Researcher: A glutamate stands out at this site, on a helix beside a largely hydrophobic stretch of strands. The target is a nucleotide-binding universal stress UspA family protein from Actinokineospora auranticolor, and the binder is a nanobody, numbered sequentially along its chain.

Target sequence: MGVPGAKDGVAVVVVGIDGSQSAMNAFAWATGLARREQARLVLVFVEALTNPAYWTGVSVAGAQEAAAAYVDELRLDATRYLDPIGVPWDVVHLRGDPARGLESVAEEVAADCVVIGRSHHGGRVARSLIAEAARPVVVVP

Starting nanobody: QVQLVESGGGLVQAGGSLRLSCAASGSTLIPLRRGWYRQAPGKQRELVAAINILGKLNYADSVKGRFTLSRDNAKNTVYLQMNSLKPEDTAVYYCNVKSDGDYWGQGTQVTVSS

Structure prediction before any mutation:
């Protein structure tokens, strides 16, 4: 039994985070995968431009501050939860269309799969990623 | 929404050095990728060096070993140290940032005389 080439399996997992329960379920599932595969977990939060504040301009600064605070909490949570179990991680914050954002990150970091919750942005993101799939997509209820 | 400020270009003798910098403003988000492209007269714009959000560097073969890309995330700035410059490095150098879109600087002229 010989040693095969050094790179089968999963090295990078992207997980979409939108603050919903199904995104937290997706995070838990992706964490288990990353731990078993000794893969890097890239947490992606896409601050959606469908927020009315972006079109009116009146509360854009407030929305952006809230999103930044949420991302800070994500980093703290990742530190508390992922560091003790040895899963290396990054948090990525984008603004724009969530499906496009997730795909852009996945391409840029050469993700082996993308994990999202079923109700991520009302299910629209799952449908969009599946329709244009360039890599495996895992949809978590 | 992202504005890019480039500096550091100019005229230099072959064998010399220049350091380009590009500071991003208008957004505090760390971009997916940052780097430099260049365009010589009559040629297509080409990648020179880029660094992605995970810190992975990508250099054009023609500049490997002579150019070094680095970043300062606290200042949202990237630097291109260009050593051992050759006349064929003469071009307009453009800062490029990929985030929620593609953003380009105004370009800075680098001229390397023989």
């Amino acid at each position: 039994m010989g040693v095969p080439g050094a790179k089968d399996g999963v090295a990078v997992v992207v997980v979409g985070i939108d603050g919903s329960q199904s995104a937290m379920n997706a995070f838990a599932w992706a964490t288990g995968l990353a731990r078993r595969e000794q893969a890097r977990l890239v947490l992606v939060f896409v601050e959606a431009l469908t927020n009315p504040a972006y079109w009116t301009g009146v509360s854009v600064a407030g929305a952006q501050e809230a999103a930044a605070a949420y991302v800070d909490e994500l980093r703290l949570d990742a530190t508390r939860y992922l560091d003790p179990i040895g899963v290396p991680w990054d948090v990525v914050h984008l603004r724009g269309d969530p499906a496009r954002g997730l795909e852009s990150v996945a391409e840029e970091v050469a993700a082996d799969c993308v994990v999202i919750g079923r109700s991520h942005h009302g299910g629209r993101v799952a449908r969009s990623l599946i329709a244009e799939a360039a890599r495996p997509v895992v949809v978590v209820p | 929404q992202v504005q890019l400020v480039e500096s550091g270009g100019g005229l230099v003798q072959a064998g010399g050095s220049l350091r380009l910098s590009c500071a991003a403003s208008g957004s505090t988000l760390i971009p997916l990728r940052r780097g430099w492209y260049r365009q010589a007269p009559g040629k297509q714009r080409e990648l020179v060096a880029a660094i992605n959000i995970l810190g992975k560097l990508n250099y054009a073969d023609s500049v490997k070993g002579r150019f070094t890309l680095s970043r300062d995330n606290a200042k949202n700035t990237v630097y291109l140290q260009m050593n051992s410059l050759k006349p064929e490095d003469t071009a307009v150098y453009y800062c490029n940032v990929k985030s929620d879109g593609d953003y380009w600087g105004q370009g800075t002229q680098v001229t390397v005389s023989s």

Where does the nanobody sit?

Modeller: The structures and binding effects here are all computed, with nothing measured experimentally. That glutamate, target E108, forms salt bridges with binder R33 in CDR1 and K98 in CDR3, and its backbone hydrogen-bonds to N52 in CDR2. Binder L29, L32, I53 and L54 lie against the neighbouring strand and helix surfaces.

Researcher: What do L32->S and R33->N do in CDR1?

Modeller: They are predicted to weaken binding greatly. Binder L32 rests on target L94 and S104 while R33 pairs with E108, and the variant has no reliable placement. Losing hydrophobic bulk and positive charge together is a plausible cause. The starting sequence remains the working design.

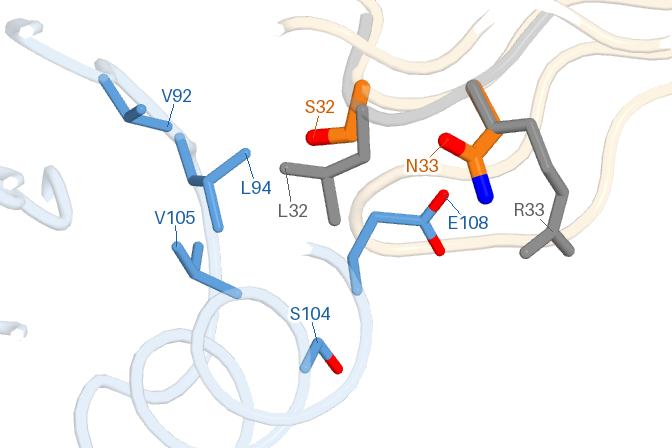
L32->S and R33->N laid onto the earlier pose near target L94, S104 and E108, with old side chains gray, new ones orange and target residues blue. Throughout, dashed lines are the polar contacts of just the one model drawn; only those that persist from model to model count as bonds in the text.

Researcher: And L29->E with I30->T, in the same loop?

Modeller: This variant is a better predicted binder and becomes the working design. Binder L29 lies along target H93, L94 and R95, whereas E29 keeps L94 and R95 and hydrogen-bonds to the R95 backbone. I30 has no lasting contact, but T30 touches target V92 and hydrogen-bonds to the H93 backbone through both backbone and side chain.

The pose shifts: binder L32 gains target V105, I53 moves from V92 to V109, and L54 from D90 to R40. Polar groups probably suit this strand's accessible backbone, though neither change can take the credit alone.

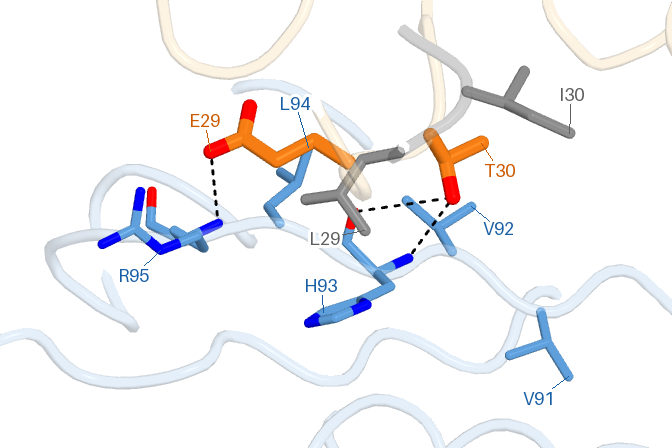
L29->E and I30->T beside target V92, H93, L94 and R95.

Researcher: How about E29->D with R33->Y?

Modeller: The pair is predicted to be very damaging. Binder D29 leaves target L94 and R95 for a salt bridge with R75, and L32 also loses L94. Y33 still touches target E108 but has no charge to pair with it. The new salt bridge apparently cannot repay these losses.

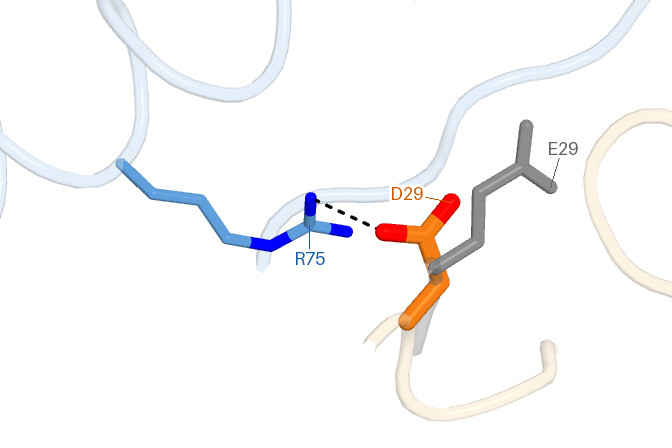
E29->D near target R75, with the old binder laid onto the new pose.

Researcher: What about N52->W and L54->Y in CDR2, with D100->W in CDR3?

Modeller: That is a far poorer predicted binder. In the working design, N52 bonds to the target's E108 backbone, L54 sits against R40 and V109, and D100 only grazes L94 and R95. The aromatic rings may crowd the interface, but the variant's position is too uncertain to tell.

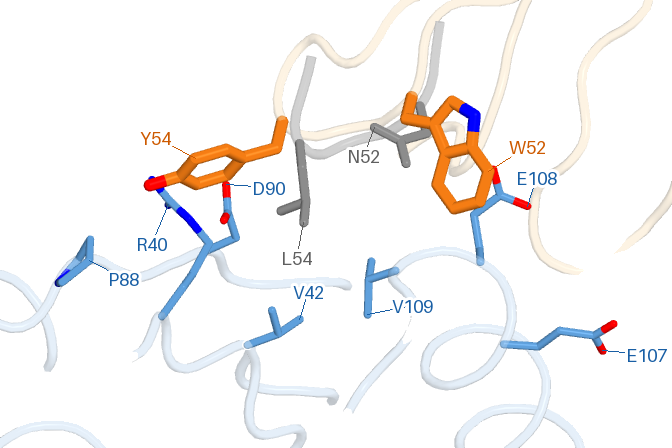
L54->Y and N52->W laid onto the earlier pose near target R40, E108 and V109.

Researcher: What happens with E29->D and N52->Y?

Modeller: They are predicted to weaken binding sharply. The nanobody adopts a different pose, in which D29 merely brushes target R95 and G96. Binder Y52 still meets target E108, but both changed positions lose their hydrogen bonds to target backbone, which may explain the decline.

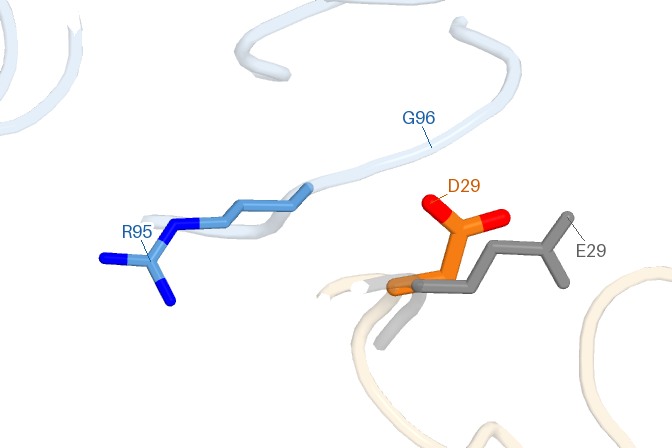
E29->D near target R95 and G96, with the old binder laid onto the new pose.

Researcher: And T28->G with L32->I in CDR1?

Modeller: These are predicted to be advantageous, and both enter the working design. Binder T28 skims target H93, and G28 skims H93 and R95. I32 keeps leucine's contacts with target S104, V105 and E108 while giving up L94, and binder L54 gains target V12. Glycine's flexibility or isoleucine's branching may help the loop settle, but the contacts offer no clear explanation.

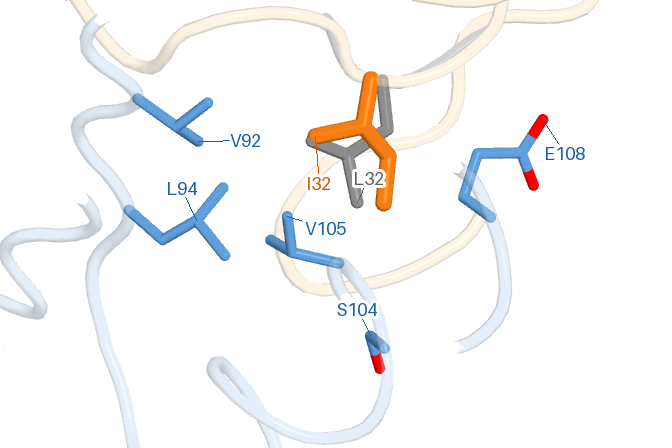
L32->I among target L94, S104, V105 and E108.

Researcher: How does I32->Y fare with S99->W in CDR3?

Modeller: It makes a much poorer predicted binder. Binder Y32 keeps target V105 and E108, loses S104 and reaches V92 and L94, while W99, like serine, hardly engages the target. Binder D100 gains a salt bridge with target R95, but E29 trades its packing on L94 and R95 for H93, and T30 loses V92. The added bulk seems to displace CDR1.

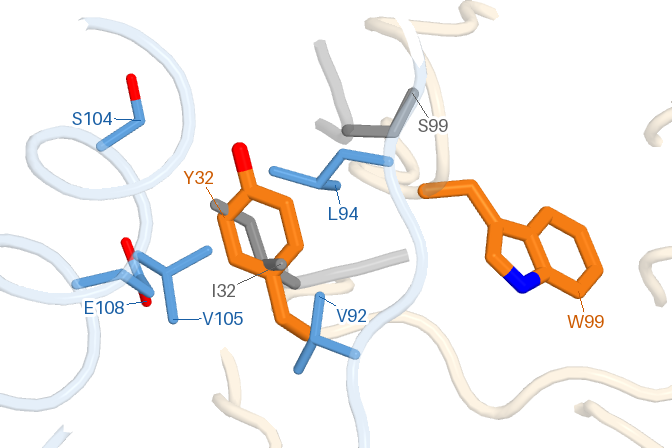
I32->Y and S99->W, with target V92, L94, V105 and E108.

Researcher: What of E29->Q with N52->Y?

Modeller: That combination is predicted to be severely damaging. It replaces the binder side chains that bond to the backbone of target R95 and E108. Glutamine could in principle still hydrogen-bond, but no dependable pose emerges, so the fault cannot be assigned.

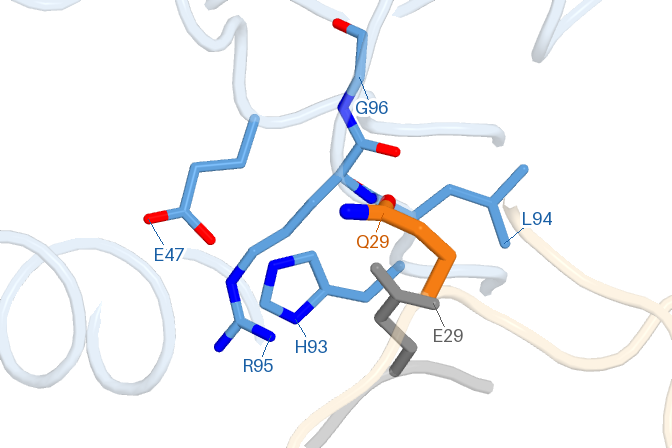
E29->Q laid onto the earlier pose near target H93, L94 and R95.

Researcher: And E29->T with T30->L?

Modeller: They are predicted to weaken binding substantially. Binder T29 touches target H93 instead of L94 and R95, and L30 makes no persistent contact, so their hydrogen bonds to the strand disappear. Binder I53 gains target V92, and L54 swaps V12 for D90. Leucine, like the original isoleucine at position 30, lacks the hydroxyl that probably helps threonine hold the strand.

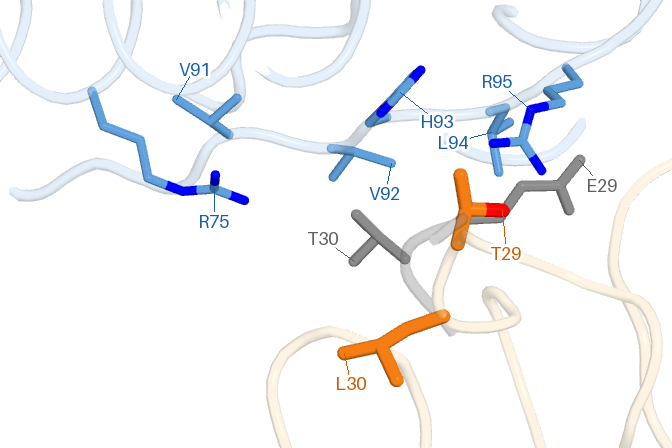
E29->T and T30->L beside target V92, H93, L94 and R95.

Researcher: What do N52->V and S99->E give?

Modeller: They give a far poorer predicted binder. Binder V52 touches target E108, but its side chain cannot hydrogen-bond. E99 engages more than serine does, resting on target L94 and bonding to the R95 backbone. Meanwhile binder E29 shifts toward target H93 and R75, losing its packing on L94 and R95, and T30 loses V92. The missing asparagine bond, or competition between loops for the strand, could be responsible.

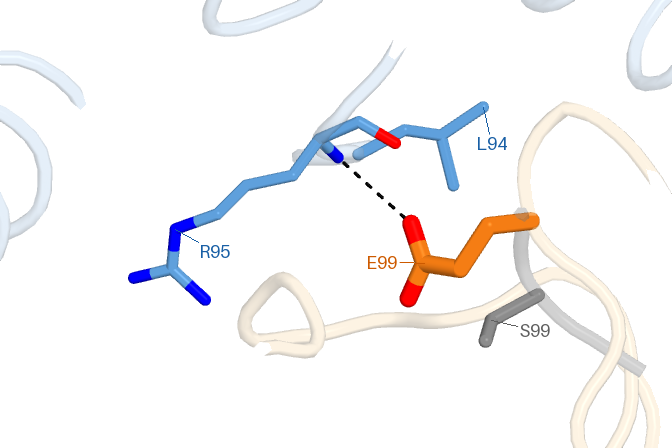
S99->E beside target L94 and R95.

Researcher: How about T30->R, L54->R and D100->E?

Modeller: Together they are predicted to be highly damaging. Binder T30 normally bonds to target H93, L54 nestles against V12, R40 and V109, and D100 is peripheral. With no trustworthy pose for the variant, I can only infer that arginine fits poorly along the strand, or beside the target's valines and positively charged R40.

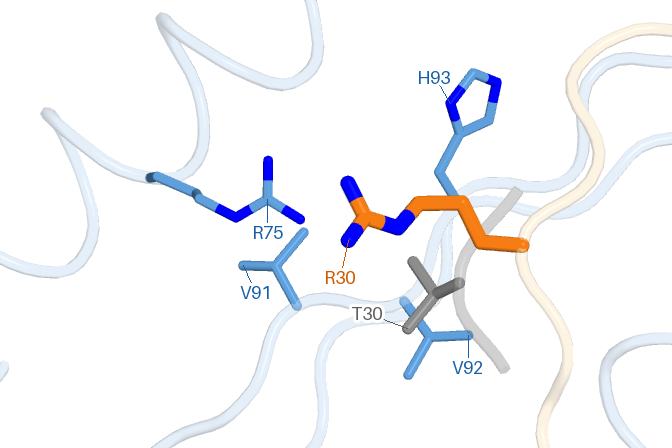
T30->R near target R75, V91, V92 and H93.

Researcher: And E29->D with L54->F?

Modeller: This is predicted to weaken binding greatly. Yet binder D29 keeps target L94 and the R95 backbone bond, adding a salt bridge with R95. F54 keeps leucine's partners and adds target V42 and D90, while I32 gains V92. The contacts explain the result poorly, although binder N52 loses its bond to the target's E108 backbone, which may matter more than the added packing.

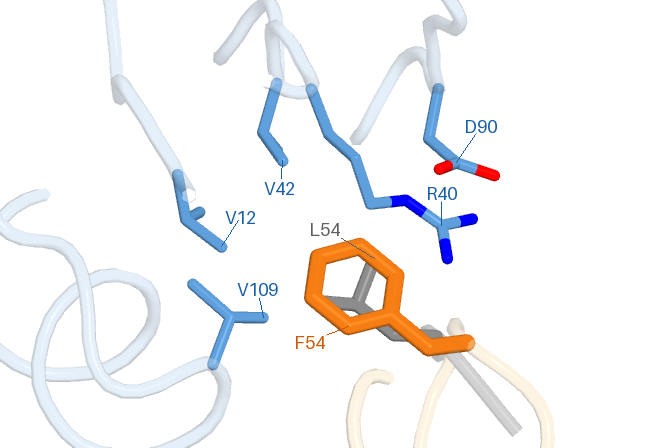
L54->F among target V12, R40, V42, D90 and V109.

Researcher: What about E29->T with R33->L?

Modeller: That variant is a much poorer predicted binder. The pose shifts, and neither new residue holds a stable contact. The bond to the target's R95 backbone and the salt bridge with E108 are gone, and binder N52 no longer packs against E108. Leucine presumably offers little to an acidic partner.

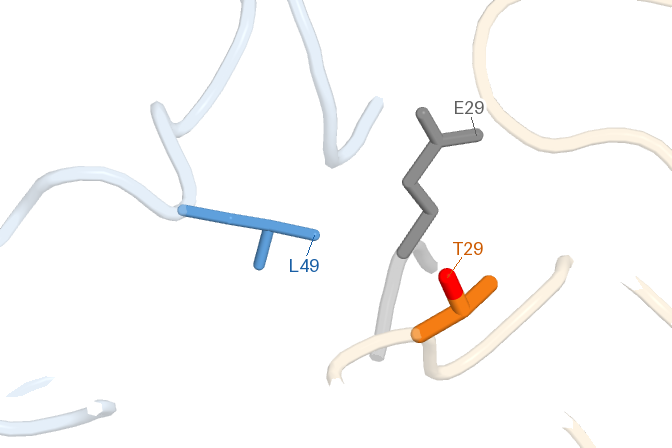
E29->T with target L49, the old binder laid onto the new pose.

Researcher: What do K98->R, S99->A and D100->S do in CDR3?

Modeller: They are predicted to strengthen binding, and all join the working design. Binder K98 by now only grazes target E108, and R98 is similarly loose near S104 and E108. A99, like serine, just brushes target L94. S100 hydrogen-bonds to the target's R95 backbone, where D100 makes only glancing contact. That bond is a plausible contributor, though its effect is not isolated.

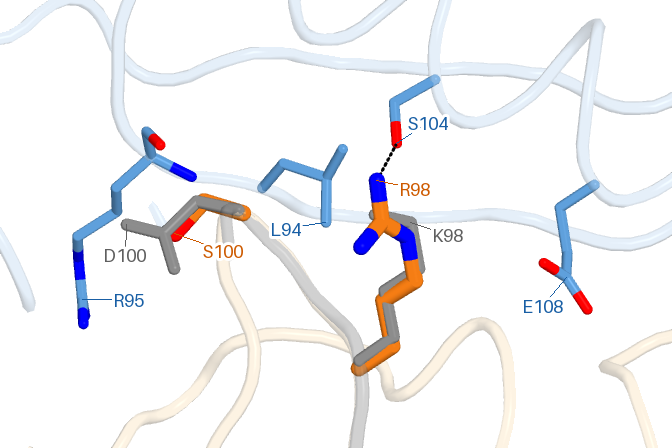
D100->S and K98->R near target L94, R95, S104 and E108.

Researcher: And G28->P with L54->Y?

Modeller: These are predicted to be very damaging. In the working design, G28 now bonds through its backbone to target H93, and L54 lies against V12, R40 and V109. The variant cannot be placed with confidence. Proline restricts the backbone and removes its amide hydrogen, while tyrosine may be too large, so either could be at fault.

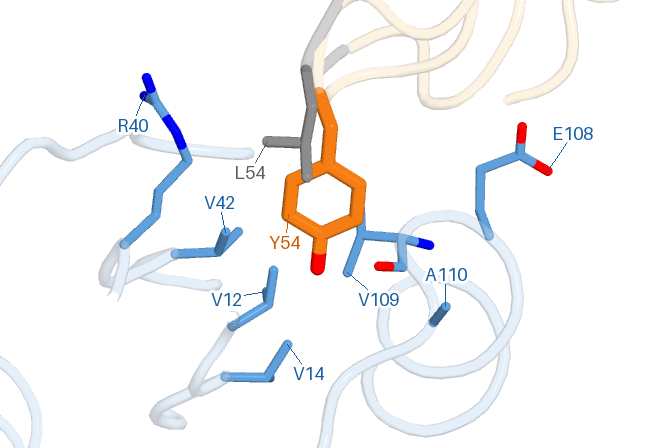
L54->Y laid onto the earlier pose near target V12, R40, V42 and V109.

Researcher: Which design comes out best overall?

Modeller: The working design carrying T28->G, L29->E, I30->T, L32->I, K98->R, S99->A and D100->S. It is a far better predicted binder than the start, with a confidently modelled interface.

Final nanobody: QVQLVESGGGLVQAGGSLRLSCAASGSGETPIRRGWYRQAPGKQRELVAAINILGKLNYADSVKGRFTLSRDNAKNTVYLQMNSLKPEDTAVYYCNVRASGDYWGQGTQVTVSS

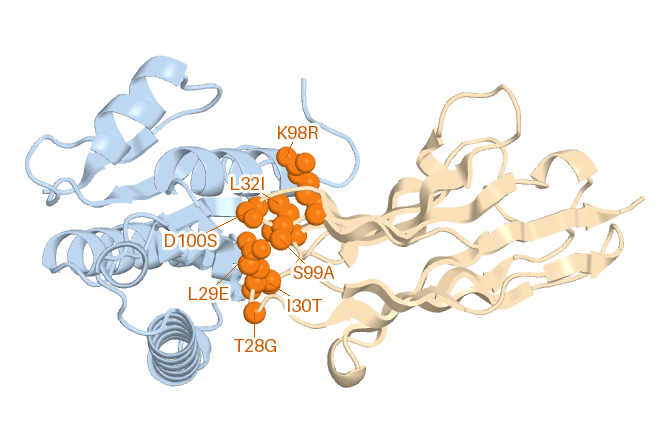
The final complex, with the target pale blue, the binder pale orange and side chains that differ from the start as orange spheres.

Researcher: So what does this target want from a binder?

Modeller: The predictions favor hydrogen bonds along the target strand from H93 to R95, supplied by binder E29, the small hydroxyl-bearing T30 and S100, and the backbones of S27 and G28. At target E108, they favor the positive charge of R33 and the compact amide of N52. Medium aliphatic side chains suit the remaining surface, with binder I32 against the helix around target V105 and L54 against V12, R40 and V109.

They disfavor variants that remove the charge at binder position 33, replace E29, T30 or N52, or put aromatic rings at 32 or 54, even when new salt bridges or extra packing appear. Because every variant combines changes, these preferences for individual positions remain inferences.